# A nanobody against a Eubacteriales transcriptional regulatory protein

The binder covers a surface of helices and adjoining loop on a transcriptional regulatory protein from Eubacteriales, where a hydrophobic patch lies among charged side chains. All structures and binding effects described here are computed, and none is measured in the laboratory.

Target sequence: MKKTVGFECRTLSNLIKRKVDGINAEKDLEGLTASQGRILGFLNARGDEVCYQKDVEEHFNCRRSTMTEMLKLMEQNGFIERKNAPHDQRLKMLTLTDKGRLVLEETLKTFDGVEKDMLEGISDEDLETFFAVIDKCKQNLLK

Starting nanobody sequence: DVQLVESGGGLVQPGGSLRLSCAASESNISSRILAWYRQGPGEQRELVAVIGTTDSTYYADSVKGRFTISRDNAKNMVYLLMSNLRPEDTAVYYCNRWNKQPWGQGTQVTVSS

Folding the sequences together gives this model.
Amino acid sequence: MKKTVGFECRTLSNLIKRKVDGINAEKDLEGLTASQGRILGFLNARGDEVCYQKDVEEHFNCRRSTMTEMLKLMEQNGFIERKNAPHDQRLKMLTLTDKGRLVLEETLKTFDGVEKDMLEGISDEDLETFFAVIDKCKQNLLK
Amino acid sequence: DVQLVESGGGLVQPGGSLRLSCAASESNISSRILAWYRQGPGEQRELVAVIGTTDSTYYADSVKGRFTISRDNAKNMVYLLMSNLRPEDTAVYYCNRWNKQPWGQGTQVTVSS
Repeated sequence: MKKTVGFECRTLSNLIKRKVDGINAEKDLEGLTASQGRILGFLNARGDEVCYQKDVEEHFNCRRSTMTEMLKLMEQNGFIERKNAPHDQRLKMLTLTDKGRLVLEETLKTFDGVEKDMLEGISDEDLETFFAVIDKCKQNLLK
Repeated sequence: DVQLVESGGGLVQPGGSLRLSCAASESNISSRILAWYRQGPGEQRELVAVIGTTDSTYYADSVKGRFTISRDNAKNMVYLLMSNLRPEDTAVYYCNRWNKQPWGQGTQVTVSS
């Protein structure tokens, strides 16, 4: 059977996801959805920059009602705080809590561990070639 | 299933210190997020401190700066060092996996003159 880039990439992605989910479940993190994790990462990457709910809606291309439901759950779990902006009650300011930072750190450790395991026995040279080939494939698809 | 047994509680004067211990009976805790909770008289149980698998910590605002959570993975132990204790710290303290049940019997801490 002939190998294809698309199938192999999808298969690898599914394997990575299954490993990550398994490890997070062992840490009692199975209640954190992938979307919630991405939001925590987004807030963390902004550092001290003010983040509004509309910024998250735009970044993830998500409907306001869906985002509001997700953020309420994250607030209830103590991962974020939501406050009205001082000059516009319709704007919700989002900040990452210390608990949210701890949860994000655990998730990132899981990703780093899976990455290390996946690359066992792969030389730096082979990995650089792999990234170069992937980049070229992406460029060809953007034409 | 991991069973966790709390110890080290007692009667202490305001301003005093106590160190609580939590022993895991069966499994390696190095891959677990672990926490201390407390429940005061007539109150709901509240989260006090959390220690992650990276040894990063979280503390409730009411105890930040006074309590320290730590762990010894080789001994399967989790600790809570409580300093500058106040009467409002009076509670039964529980150690558990983060957000998991069932709860053990806990250890009573009473801060009174």

Residues are numbered sequentially along each chain, not by an antibody scheme. On the target, a helical stretch from Asp98 to Lys109 presents Leu102 and Val103, and a second segment runs from Glu26 to Leu29. Each mutant is made from the best design so far and compared with it.

## CDR2 and the target helix

The first edit changes binder threonine 54 to aspartate. The threonine hydrogen-bonds to target Glu105 and rests against Lys109. Predicted affinity is far lower, and the mutant has no reliable docked position. Losing the hydroxyl bond is a likely cause, perhaps compounded by placing a negative charge near Glu105.

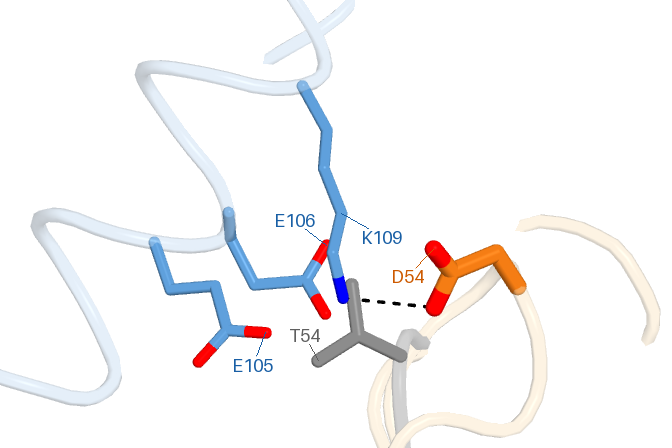
Threonine 54 to aspartate, with the old side chain in gray, the new one in orange and target Glu105, Glu106 and Lys109 in blue. The close-ups each come from a single predicted structure, whose polar contacts are dashed; the description keeps to bonds found in a majority of the models.

The next mutant combines threonine 53 to lysine with serine 56 to tyrosine. Thr53 touches target Lys27 and hydrogen-bonds to Glu106 and Lys109 through both side chain and backbone, while Ser56 bonds to Glu105. The pair comes out far behind in the prediction, with no dependable binding arrangement. Larger side chains may disrupt these short-range bonds, though the two effects cannot be separated.

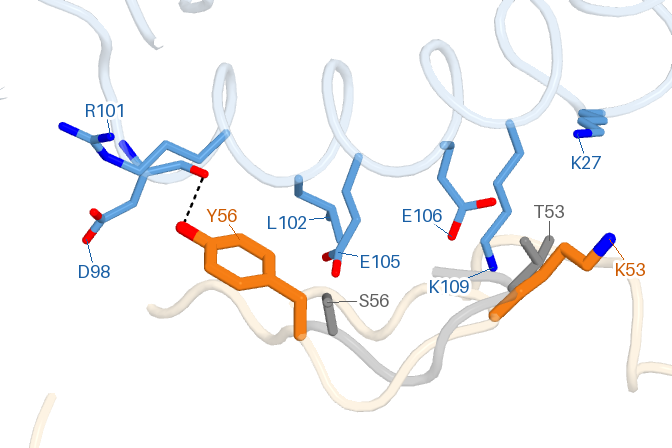
Threonine 53 to lysine and serine 56 to tyrosine, near target Lys27, Glu105, Glu106 and Lys109.

Aspartate 55 to glycine alters a CDR2 residue with no lasting target contact. The mutant is superior by the score, and Gly55 is carried forward. The glycine makes no steady contact either, so contacts do not explain the gain. It may ease the turn of the loop or remove an unhelpful charge.

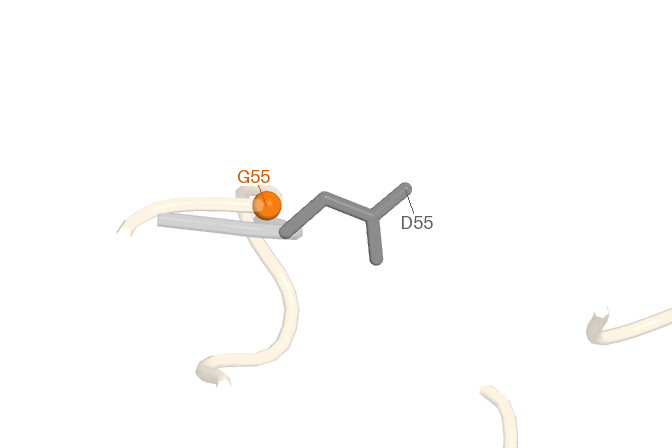
Aspartate 55 to glycine, with no target residue close enough to be drawn.

Glycine 52, which only grazes target Leu102 and Glu106, is changed to arginine. Predicted affinity is much lower, and no convincing complex forms in the model. There is probably too little room for a long side chain between loop and helix.

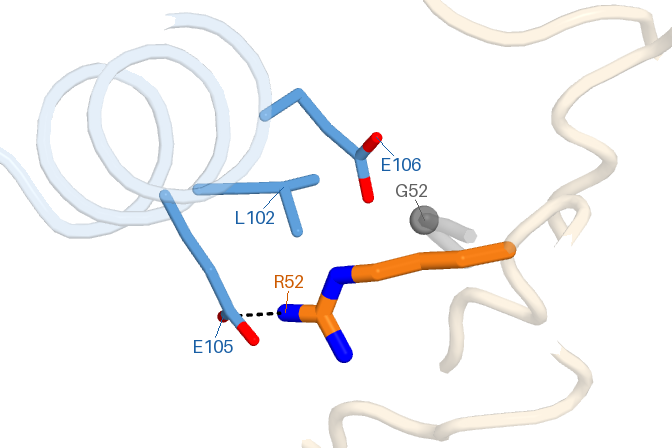
Glycine 52 to arginine, beside target Leu102, Glu105 and Glu106.

Valine 50 to phenylalanine replaces a binder residue that sits against target Leu102. This mutant is inferior by the score. The ring reaches Lys99 as well as Leu102, so the wider contact brings no benefit, possibly because its bulk disturbs the fit.

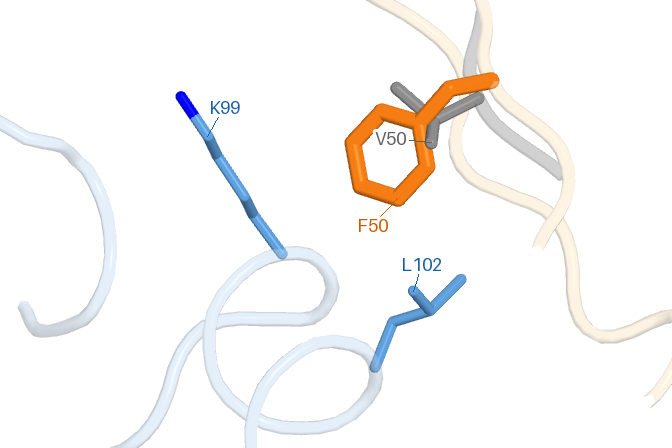
Valine 50 to phenylalanine, with target Lys99 and Leu102.

At binder position 58, the side chain lies against target Asp98 and Lys99. Changing this tyrosine 58 to isoleucine comes out ahead in the prediction, and the edit is kept. Isoleucine retains those contacts and adds Leu102, which suggests that a fully nonpolar side chain suits the spot. Nearby, binder Trp98 shifts from Leu29 to Leu102, and Val50 loses its contact with Leu102.

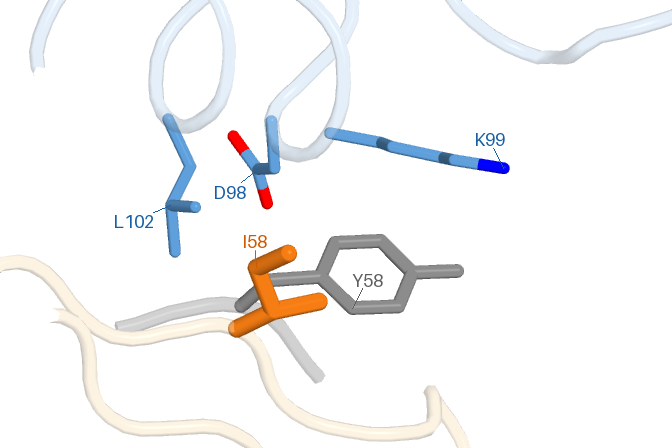
Tyrosine 58 to isoleucine, with target Asp98, Lys99 and Leu102.

## CDR1 and CDR3 along Glu26 to Asp28

In CDR1, arginine 32 to tyrosine replaces a hydrogen bond donor to the backbone of target Glu26. Predicted affinity is essentially unchanged, and the edit is not retained. Tyrosine only brushes Glu26, but binder Arg97 now bonds to that backbone and Ser56 meets Leu102, which may compensate.

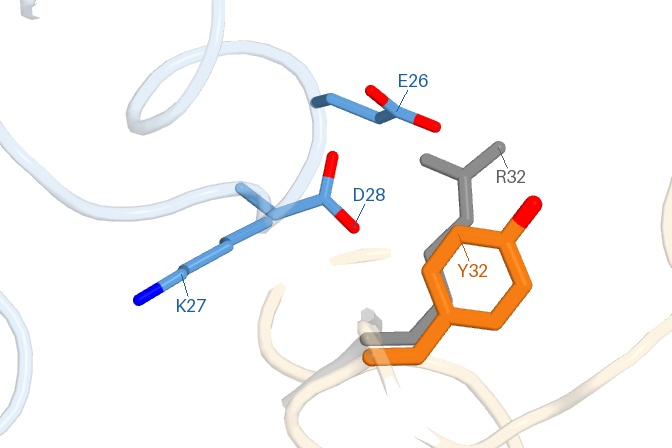
Arginine 32 to tyrosine, near target Glu26, Lys27 and Asp28.

Lysine 100 in CDR3 lies against target Asp28 and forms a salt bridge with it. With lysine 100 changed to phenylalanine, predicted affinity is lower. The ring hardly reaches Asp28, and binder Thr54 loses its backbone bond to Glu106. The missing charge pair is the simplest explanation.

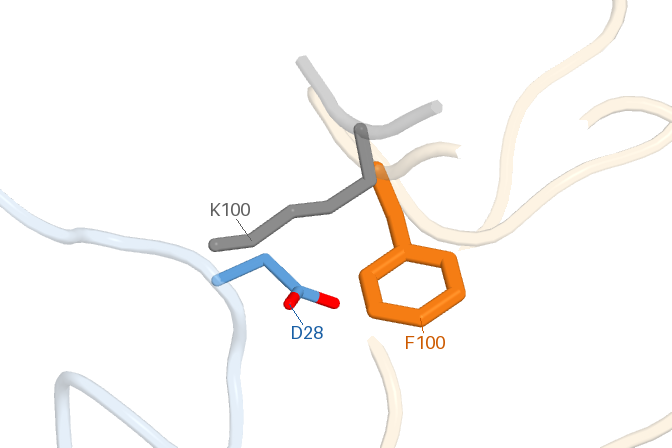
Lysine 100 to phenylalanine, beside target Asp28.

Serine 31 to tyrosine alters a CDR1 residue in slight contact with target Glu26 and Lys27. The mutant is about level by the score, so serine stays. Tyrosine merely skims Lys27, consistent with a peripheral position, and a new contact between binder Ser56 and Leu102 brings no evident gain.

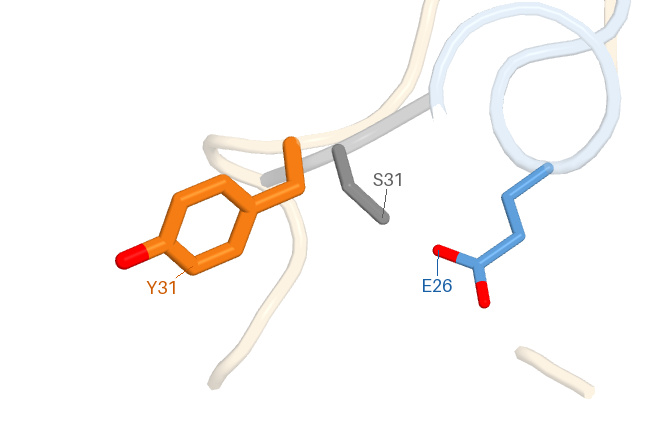
Serine 31 to tyrosine, near target Glu26.

## CDR1 and CDR2 across both target segments

Arginine 32 to lysine is paired with threonine 54 to arginine. Arg32 bonds to the target Glu26 backbone, while Thr54 at this stage contacts Glu105 and Lys109 and makes a backbone bond to Glu106. The mutant is far inferior by the score. Lys32 preserves its bond, but Arg54 touches only Lys109. Binder Thr53 also loses its bonds to Lys109, and Trp98 leaves Leu102, suggesting that CDR2 sits less well on the helix.

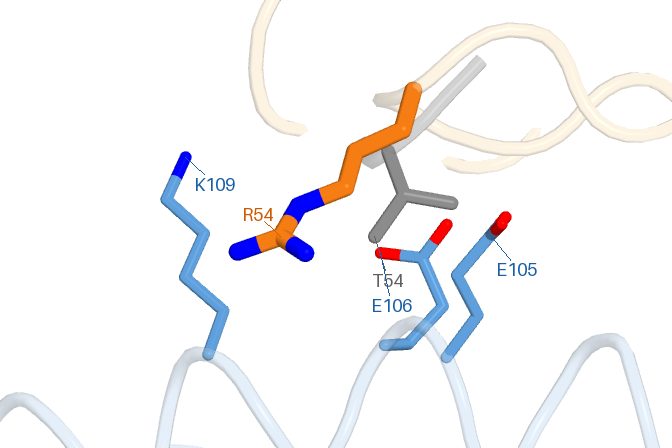
Threonine 54 to arginine, with target Glu105, Glu106 and Lys109.

Arginine 32 to lysine is then made alone, again at the bond to the Glu26 backbone. Predicted affinity is about the same, and arginine is retained. Lysine supplies the same bond, which points to Arg54 as the source of the preceding loss.

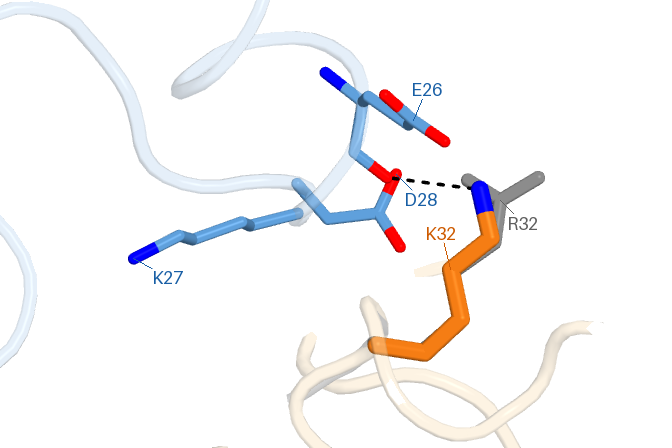
Arginine 32 to lysine, near target Glu26, Lys27 and Asp28.

Glycine 52 to tyrosine places a ring where the binder lightly touches target Leu102 and Glu106. It comes out far behind in the prediction and cannot be docked with confidence. As with arginine, crowding is the likely reason.

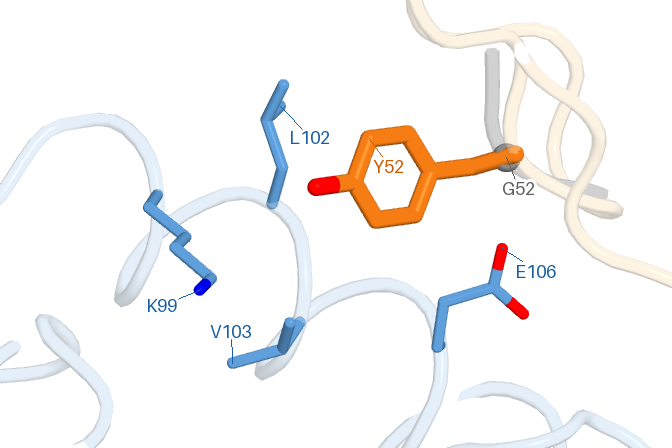
Glycine 52 to tyrosine, among target Lys99, Leu102, Val103 and Glu106.

Another mutant joins isoleucine 33 to valine with serine 56 to leucine. Ile33 nestles against target Leu29 and Glu106, and Ser56 hydrogen-bonds to Glu105. Predicted affinity is much lower. Valine no longer reaches Leu29, and leucine contacts Leu102 and Glu105 without the hydrogen bond. Binder Thr54 also loses its backbone bond to Glu106, and Ile58 leaves Lys99. Either edit could be responsible.

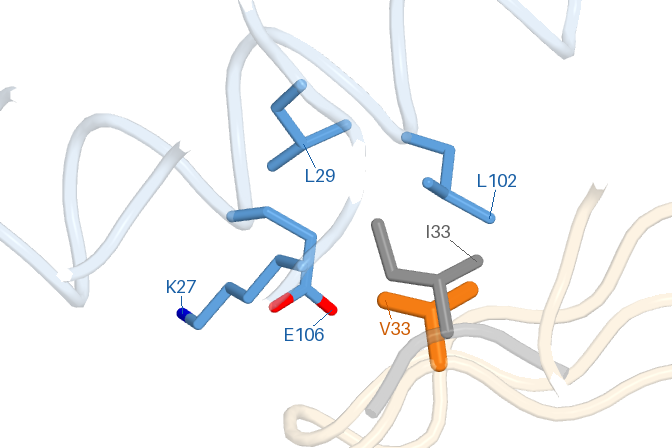
Isoleucine 33 to valine, with target Lys27, Leu29, Leu102 and Glu106.

Glycine 52 to serine and threonine 53 to tyrosine are made together. Gly52 grazes target Leu102 and Glu106, while Thr53 hydrogen-bonds to Glu106 and Lys109. By the score this mutant is greatly inferior, and its placement on the target is uncertain. Both edits add bulk to a closely fitted stretch, so either may prevent it from seating.

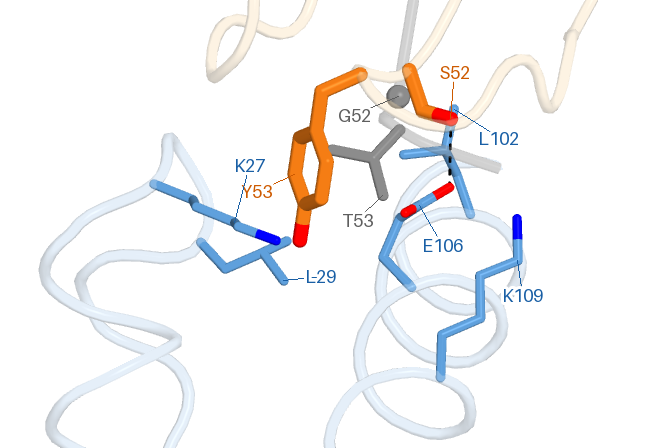
Glycine 52 to serine and threonine 53 to tyrosine, near target Leu102, Glu106 and Lys109.

Serine 31 to glutamate accompanies isoleucine 58 to phenylalanine. Ser31 lightly touches target Glu26 and Lys27, and Ile58 rests on Asp98, Lys99 and Leu102. Predicted affinity is higher, and both edits are carried forward. Phe58 keeps the same partners, while Glu31 only brushes Lys27. Binder Ser56 gains Leu102 as Trp98 loses it, and the Thr53 backbone bond and Thr54 contact with Lys109 disappear. The ring may fill its site better, or glutamate may complement Lys27, but neither edit is isolated.

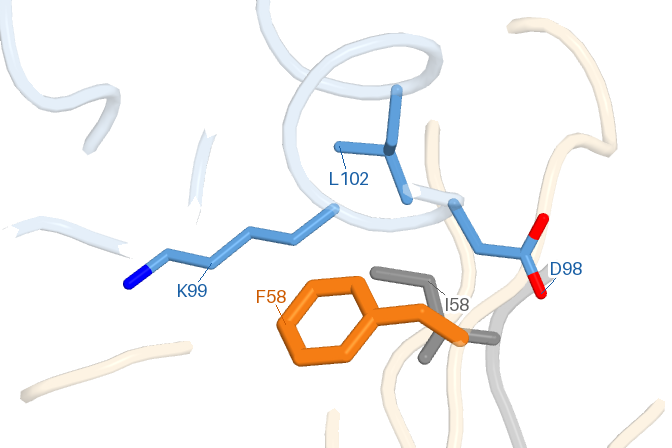
Isoleucine 58 to phenylalanine, with target Asp98, Lys99 and Leu102.

## CDR2 and CDR3 at the acidic residues

Threonine 57 to lysine is combined with phenylalanine 58 to aspartate. Thr57 is in marginal contact with target Asp98 and Leu102, whereas Phe58 lies against both and against Lys99. The mutant comes out far behind in the prediction. Lys57 remains marginal, and Asp58 keeps Lys99 but loses Leu102 and sits close to the negative Asp98. Repulsion and lost nonpolar contact plausibly contribute, even though binder Val50 returns to Leu102.

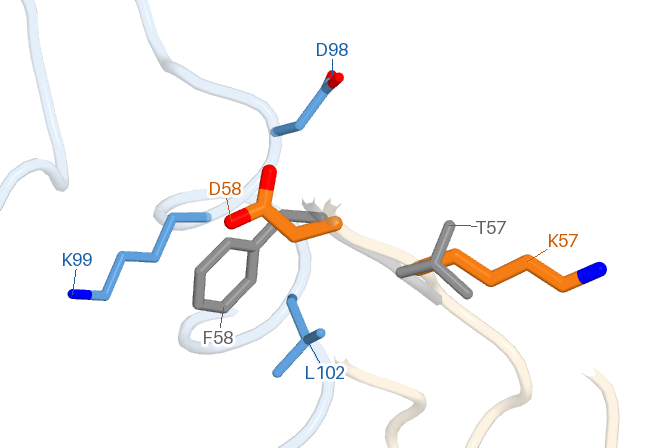
Phenylalanine 58 to aspartate and threonine 57 to lysine, with target Asp98, Lys99 and Leu102.

Threonine 54 to tyrosine is tested with arginine 97 to tyrosine. Thr54 hydrogen-bonds to target Glu105 and, through its backbone, to Glu106, while Arg97 forms a salt bridge with Asp28. Predicted affinity is lower. Tyr54 touches Glu105 and Lys109 without either bond, and Tyr97 scarcely meets Asp28. Binder Arg32 takes up a salt bridge to Asp28, apparently not enough to offset the combined losses.

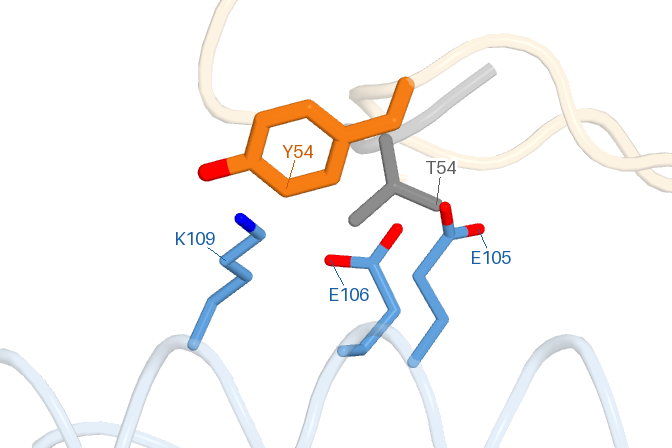
Threonine 54 to tyrosine, with target Glu105, Glu106 and Lys109.

Glycine 52 to methionine puts a flexible, nonpolar side chain at the slight contact with target Leu102 and Glu106. The mutant is far inferior by the score and has no trustworthy docked position. That charged, aromatic and flexible replacements all fare this way suggests a limit on space.

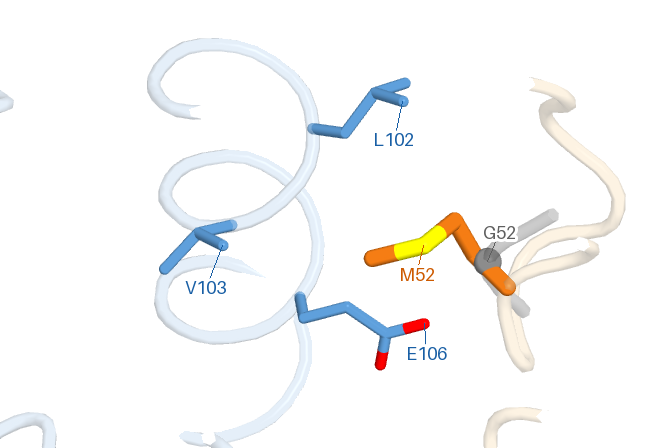
Glycine 52 to methionine, beside target Leu102, Val103 and Glu106.

## The interface as a whole

The best design overall differs from the start by serine 31 to glutamate, aspartate 55 to glycine and tyrosine 58 to phenylalanine. Its predicted affinity is far higher than that of the starting nanobody, and its modelled interface is moderately confident.

Final nanobody sequence: DVQLVESGGGLVQPGGSLRLSCAASESNISERILAWYRQGPGEQRELVAVIGTTGSTFYADSVKGRFTISRDNAKNMVYLLMSNLRPEDTAVYYCNRWNKQPWGQGTQVTVSS

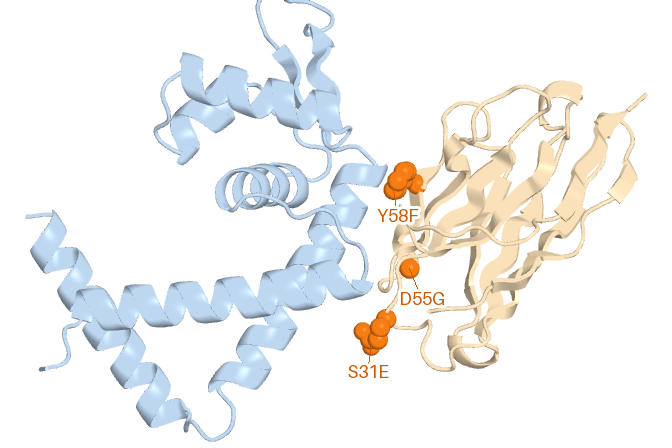
The final complex, with the target in pale blue, the binder in pale orange and side chains that differ from the start as orange spheres.

Against this target, the predictions favor a compact CDR2, with glycine at binder positions 52 and 55 and small hydroxyl side chains at 53, 54 and 56 to bond with target Glu105, Glu106 and Lys109. The evidence for 53 and 56 comes only from paired edits. They also favor isoleucine or phenylalanine at 58, reaching target Leu102, and valine over phenylalanine at 50.

Positive side chains at binder 100, and probably 97, suit target Asp28. Ile33 covers target Leu29 but is never edited alone. Binder Trp98, on Lys99 and Val103, and framework Lys64, paired with Asp98, complete the interface and remain untested. Positions 31 and 32 tolerate the substitutions tried. The predictions argue against bulk at 52, charged residues at 54, removal of the charge at 100 and, most likely, an acidic side chain at 58 next to target Asp98.